Researcher: The target is the LPS-assembly lipoprotein from Rhodobacterales.

Target sequence: MSSYSRRSLLLLPLALGACGFAPVYGTGSTGSALQNAVEVSDPDDVDGYLVVRRLEERLGRAAQPTYKLTLAVDSKREALAVNRDSNINRYNIVGTADYVLVEQATGRVVTSGSVDNFTGSSATGTTVATLAAERDARERLMSLLADQIVVRLLSTDLT

Starting minibinder: EPSSKRKIFAALLILERIEEILAGMLEALEEEQRHHHHHNEEIEEAMRAVREMLRQVEDLKKYLQ

In silico complex, binder last:
Amino acid sequence: MSSYSRRSLLLLPLALGACGFAPVYGTGSTGSALQNAVEVSDPDDVDGYLVVRRLEERLGRAAQPTYKLTLAVDSKREALAVNRDSNINRYNIVGTADYVLVEQATGRVVTSGSVDNFTGSSATGTTVATLAAERDARERLMSLLADQIVVRLLSTDLT
Amino acid sequence: EPSSKRKIFAALLILERIEEILAGMLEALEEEQRHHHHHNEEIEEAMRAVREMLRQVEDLKKYLQ
């Protein structure tokens, strides 16, 4: 048994893998079960579309989905109350996304919740710079909301 | 294949990008006119064309919504 220590070393990673990979790689991993298995609801506006697009980037698209993810996305501009002696020149874009994950075959609600976040935008400078800043802030916000939803889904016991 | 709603909102994002480009063209033309101190008819005609394109983009955005 000349390779006993090598076989023992190979078994050691497997033991660590079982403990360290359970959230991601182990049998029954939520990441594996959700990959290409979720149908995301159609959006109702541009904000919803941005969230859906990011979710599908993260989760893949499903030809025969096991789950349906339904969303309600909303956002608004909030002027920062800093230095009211001049024109308001900074905004937050604040967003929320409600979600429900349903198992298609049973109609069981697997998990549901709400996420919120915000991103900053500037209204200073040229018109082009202002429009670009607002577009960038909105897209970043919707990606943050989608990523938060993914984290929530990955933390769920699907069984 | 994307649903009709997804296609519409993807189109609205593209139109928003076009709107940014047109706004930038208008700003550049306005700056050029300010720096000459005298009215340039070619610059003013270009500005009119860009403003009309912006109007058409806004109308299309409304139609898609």

Modeller: All structures and binding effects discussed here are computed predictions, not measurements.

Researcher: The first trial is R6->Y, in the binder's first helix. R6 forms salt bridges with the target's D42 and E56, hydrogen-bonds to the V40 backbone, and rests on P43 and Y49. What happens?

Modeller: The substitution is predicted to impair binding, and no reliable bound arrangement emerges. Losing the salt bridges may remove an anchor this design needs.

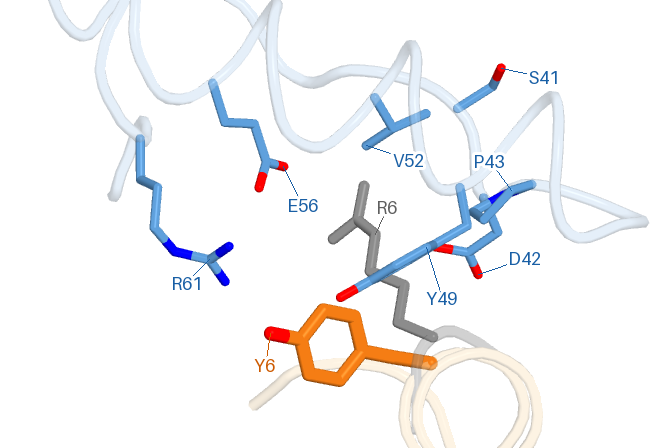
R6->Y near the target's D42, P43, Y49 and E56, with the old side chain gray, the new one orange and target residues blue. The close-ups each come from a single predicted structure, whose polar contacts are dashed; the discussion ignores those that don't recur across predictions.

Researcher: What about R6->K, which keeps the charge beside those target acids?

Modeller: It is predicted to be harmful, again leaving the placement uncertain. Charge alone seems insufficient, perhaps because lysine lacks arginine's reach and multiple hydrogen bonds.

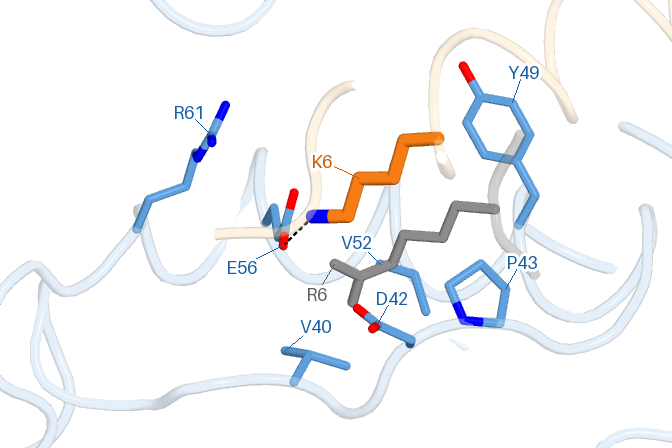
R6->K beside the target's V40, D42 and E56.

Researcher: And R6->Y with E1->H? The binder's terminal E1 has no lasting target contact.

Modeller: The pair is expected to reduce affinity. With no dependable pose, there are no new contacts to interpret. The starting design remains the template, the best so far, on which each trial builds.

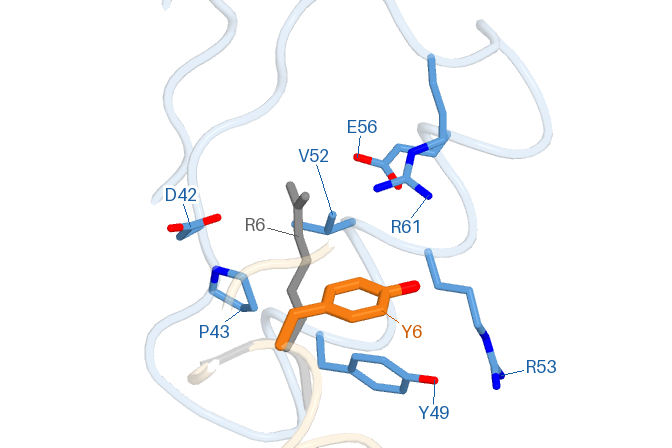
R6->Y near the target's D42, Y49 and E56.

Researcher: Further along the first helix, G24 just grazes the target's V128. What does G24->L do?

Modeller: It is predicted to be harmless, but no better, so the template stays. The leucine and the binder's A23 both settle against V128, apparently adding little.

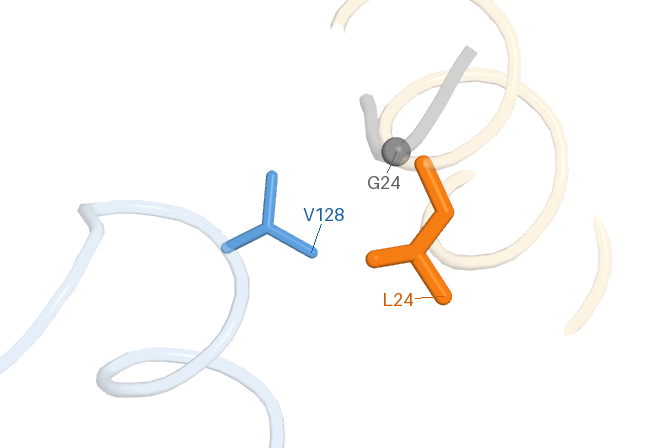
G24->L beside the target's V128.

Researcher: Next come L13->W and I14->E, in the same helix. L13 lies against the target's V46, Y49 and L50, while I14 has no stable partner there.

Modeller: Together they are predicted to improve binding greatly, and this becomes the template. W13 keeps those contacts, reaches the target's R135 and E139, and makes a backbone hydrogen bond with R135. The binder's E16 gains a salt bridge to the target's R138, and K5 meets D42, though R6 leaves Y49. The broad indole probably helps by spanning two helical stretches of the target. E14 makes no steady contact, but its share cannot be separated.

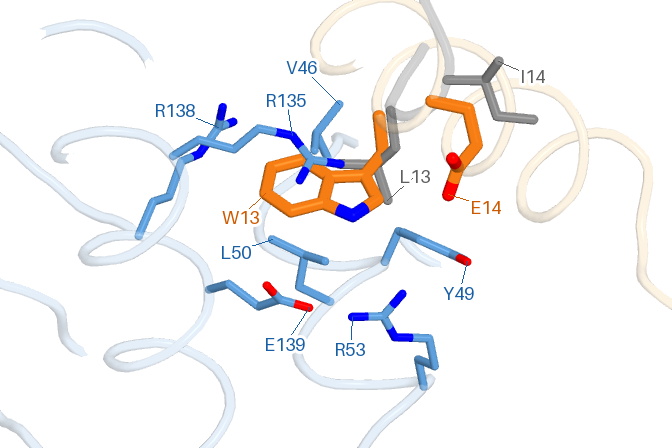
L13->W and I14->E, with the target's V46, Y49, L50, R135 and E139.

Researcher: Now R6->Y with R17->G. R6 retains its salt bridges but sits near the target's positive R61. R17, also in the first helix, presses against the target's R135.

Modeller: This combination is predicted to be helpful and is carried forward. Y6 lies on the target's P43, Y49 and V52, G17 hardly reaches R135, and the binder's E1 makes a backbone hydrogen bond with R61. Two like-charge pairings disappear, which may explain the gain. Tyrosine was unfavorable in the starting design, so its value seems to depend on context, possibly W13 anchoring the helix or the removal of R17.

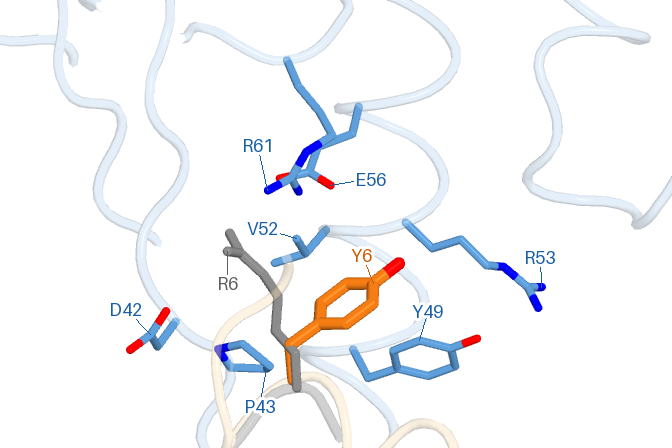
R6->Y among the target's P43, Y49, V52 and R61.

Researcher: How about Y6->M with F9->L? Y6 covers the target's P43, Y49 and V52, and F9, a helical turn away, covers P43 through V46 plus Y49.

Modeller: Affinity is expected to fall. M6 keeps the same partners, but L9 loses the target's D44 and V46. Flat rings may cover this surface better, though either substitution could be responsible.

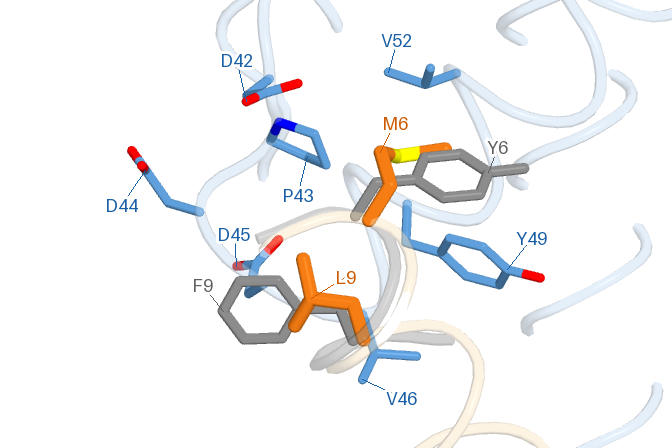
Y6->M and F9->L against the target's P43, D44, V46 and Y49.

Researcher: And Y6->V, at that same patch, with P2->Y? P2, in the binder's opening loop, only brushes the target's R61.

Modeller: These are predicted to impair binding. Y2 leans on R61 and the binder's E20 forms a salt bridge with the target's R135, but V6 falls short of V52. Valine may be too small, and it also favors helices less.

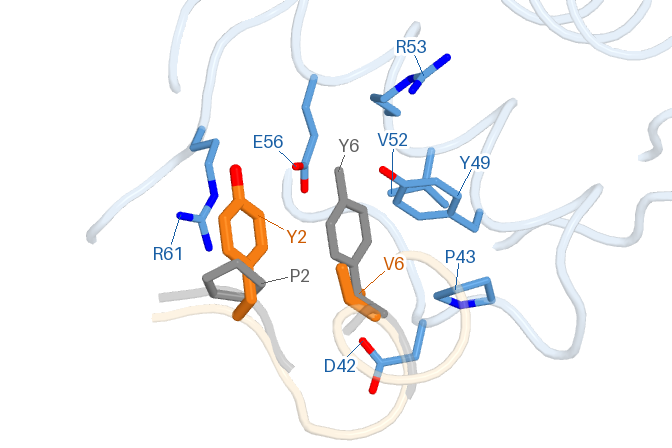
Y6->V and P2->Y, with the target's P43, Y49, V52 and R61.

Researcher: In the template, E20 in the first helix touches the target's A132. What about E20->I?

Modeller: That is expected to enhance affinity, and it joins the template. I20 nestles against the target's L131, A132 and R135, while the binder's Y6 picks up R53. Leucine, alanine and the hydrocarbon stem of arginine offer a greasy surface, which probably suits isoleucine better than a carboxylate.

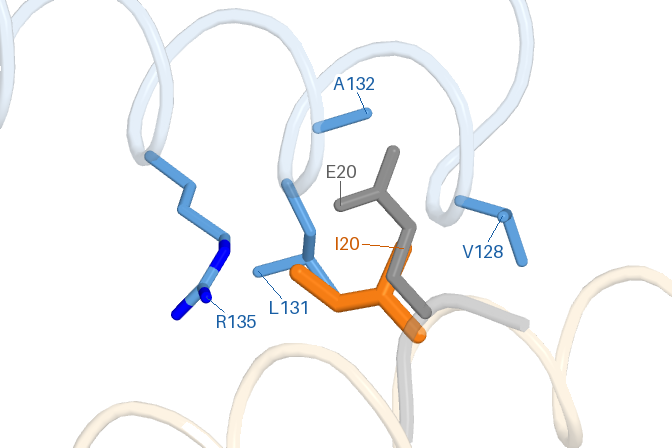
E20->I beside the target's L131, A132 and R135.

Researcher: Next is F9->Y with R55->Q. F9 spans the target's P43 through V46 and Y49, while R55, in the binder's second helix, has no steady target contact.

Modeller: Predicted binding is about the same, so neither is kept. Y9 preserves the ring contacts and adds a hydrogen bond to the target's D44 backbone, Q55 stays uninvolved, and Y6 loses R53. The new bond may merely replace one to water.

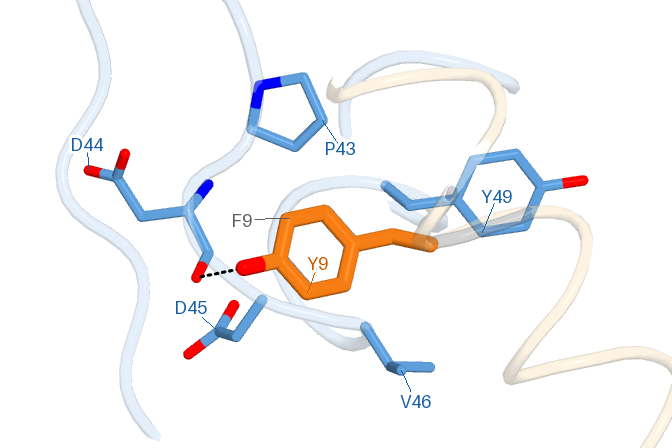
F9->Y against the target's P43 through V46 and Y49.

Researcher: What of E1->W with L12->K? E1 has its backbone hydrogen bond with the target's R61, and L12, in the first helix, skims the target's V46.

Modeller: The pair is predicted to be harmful. That bond goes, W1 and K12 make only glancing contact, and Y6 slips off the target's R53. A charge beside hydrophobic V46 could be costly, but the contacts don't settle the cause.

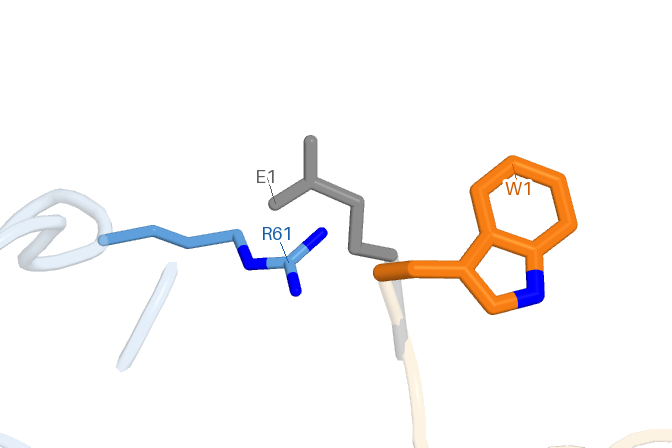
E1->W near the target's R61.

Researcher: Suppose F9->Y, on its patch around the target's D44, comes with K7->R. K7 is in the first helix, without a consistent target partner.

Modeller: The predicted effect is neutral, and the template stands. Y9 again bonds to the D44 backbone, R7 finds no partner, and the binder's E27 stops resting on the target's T126. The main packing is intact, which likely explains the tie.

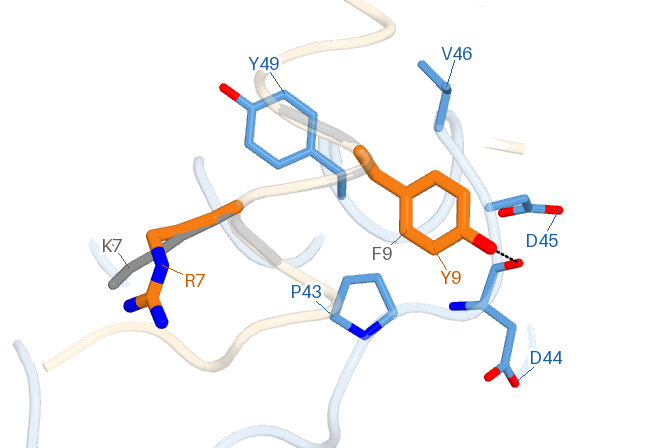
F9->Y and K7->R, with the target's P43, D44, V46 and Y49.

Researcher: And E1->L with E16->Q? E1 bonds to the target's R61, and E16, midway along the first helix, forms salt bridges with the target's R135 and R138.

Modeller: They are predicted to be harmless, without any gain. L1 scarcely meets R61, Q16 keeps only a hydrogen bond to R135, and Y6 loses R53. These polar links seem dispensable, perhaps because water competes for them.

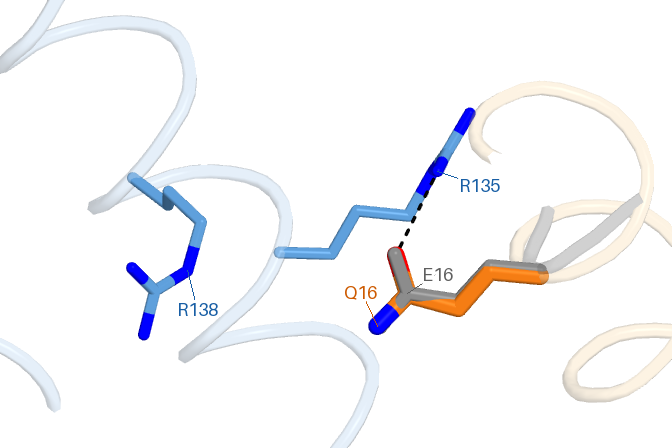
E16->Q facing the target's R135 and R138.

Researcher: Now K5->E and A10->K, both in the first helix. K5 touches the target's D42 and forms a salt bridge with D44, while A10 sits on Y49.

Modeller: Little change in affinity is expected. E5 gives up the bridge and lies near the like-charged D42, K10 still contacts Y49, and Y6 loses R53. The contacts don't explain why reversing the charge is tolerated.

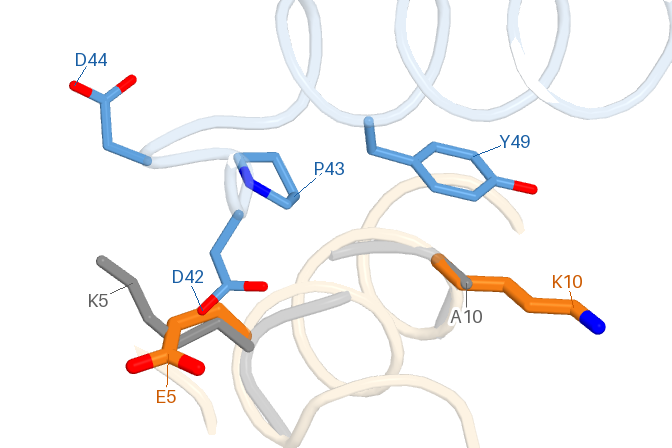
K5->E and A10->K near the target's D42, D44 and Y49.

Researcher: What about F9->R with I20->Y? F9 covers the target's P43 through V46 and Y49, and I20 fits against L131, A132 and R135.

Modeller: This is predicted to impair binding severely. R9 hydrogen-bonds to the D44 backbone but loses P43 and V46, and Y20 loses A132. The binder's K5, Y6 and E16 also shed contacts, while P2 and A23 gain some. Disturbing two hydrophobic patches at once probably outweighs any attraction between arginine and the acidic loop, though the blame cannot be divided.

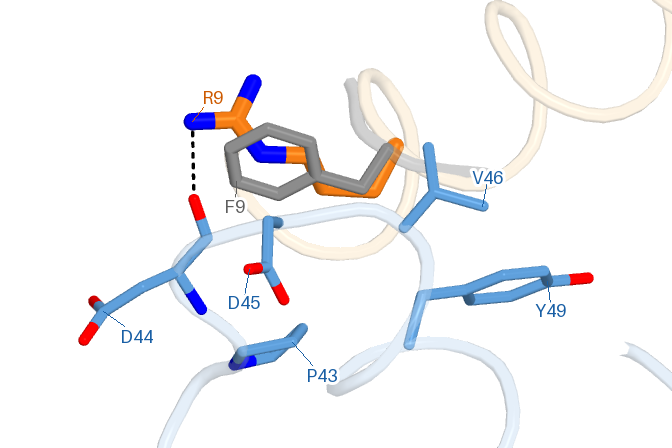
F9->R beside the target's P43, D44, D45, V46 and Y49.

Researcher: Then P2->W with K5->F? P2 is at the edge of the target's R61, and K5 engages D42 and D44.

Modeller: Binding is predicted to hold steady, so the template is unchanged. W2 rests on R61 and hydrogen-bonds to the target's E56, while F5 only brushes D42 and P43, and Y6 loses R53. Gains and losses may cancel, or this end may matter little.

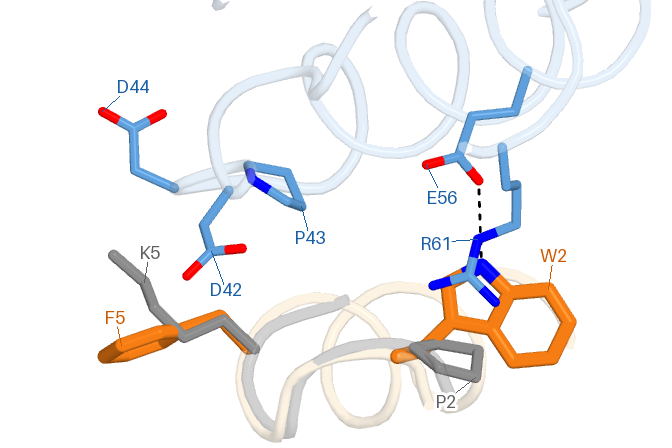
P2->W and K5->F, with the target's D42, D44, E56 and R61.

Researcher: And F9->Y alone, where the ring meets the target's P43 through V46 and Y49?

Modeller: It is predicted to be harmless and is not adopted. Y9 keeps every partner and bonds to the D44 backbone, which suggests the ring matters and the hydroxyl adds little.

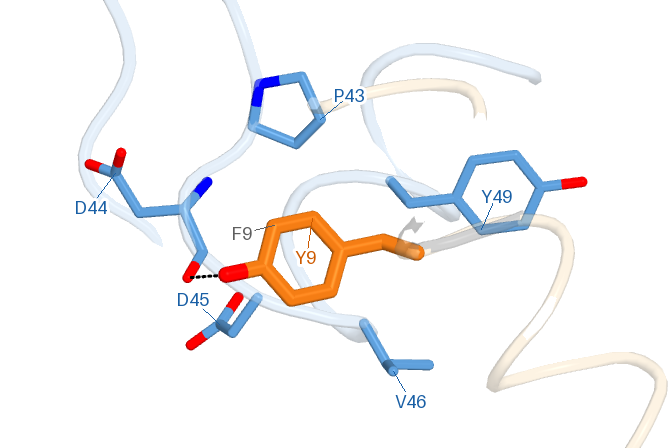
F9->Y with the target's P43, D44, D45, V46 and Y49.

Researcher: Which design is best overall?

Modeller: The one carrying R6->Y, L13->W, I14->E, R17->G and E20->I. It is predicted to bind far better than the start, with a confidently modelled interface.

Final sequence: EPSSKYKIFAALWELEGIEIILAGMLEALEEEQRHHHHHNEEIEEAMRAVREMLRQVEDLKKYLQ

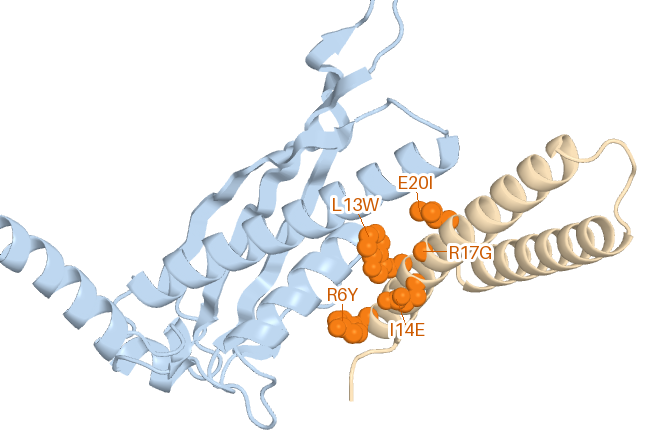
The final complex, with the target pale blue, the binder pale orange and side chains that differ from the start as orange spheres.

Researcher: So what does this target want from a binder?

Modeller: The predictions favor a helix with a hydrophobic stripe at positions 6, 9, 13 and 20. Tryptophan at 13 spans the target's V46, Y49, L50 and R135. Position 9 suits phenylalanine or tyrosine, over P43 through V46, and position 20 suits isoleucine, against L131 and A132. Tyrosine at 6 fits P43, Y49 and V52, but was favored only alongside W13, E14 and G17. Without those, arginine was preferred.

The predictions argue against smaller, nonaromatic residues at 6 and 9, arginine at 9 combined with tyrosine at 20, and possibly positive charge at 12 or at 17, beside the target's R135. These warnings all rest on paired substitutions. The salt bridges from binder positions 5 and 16 appear optional, and extra bulk at 2 or 24 brings no predicted gain.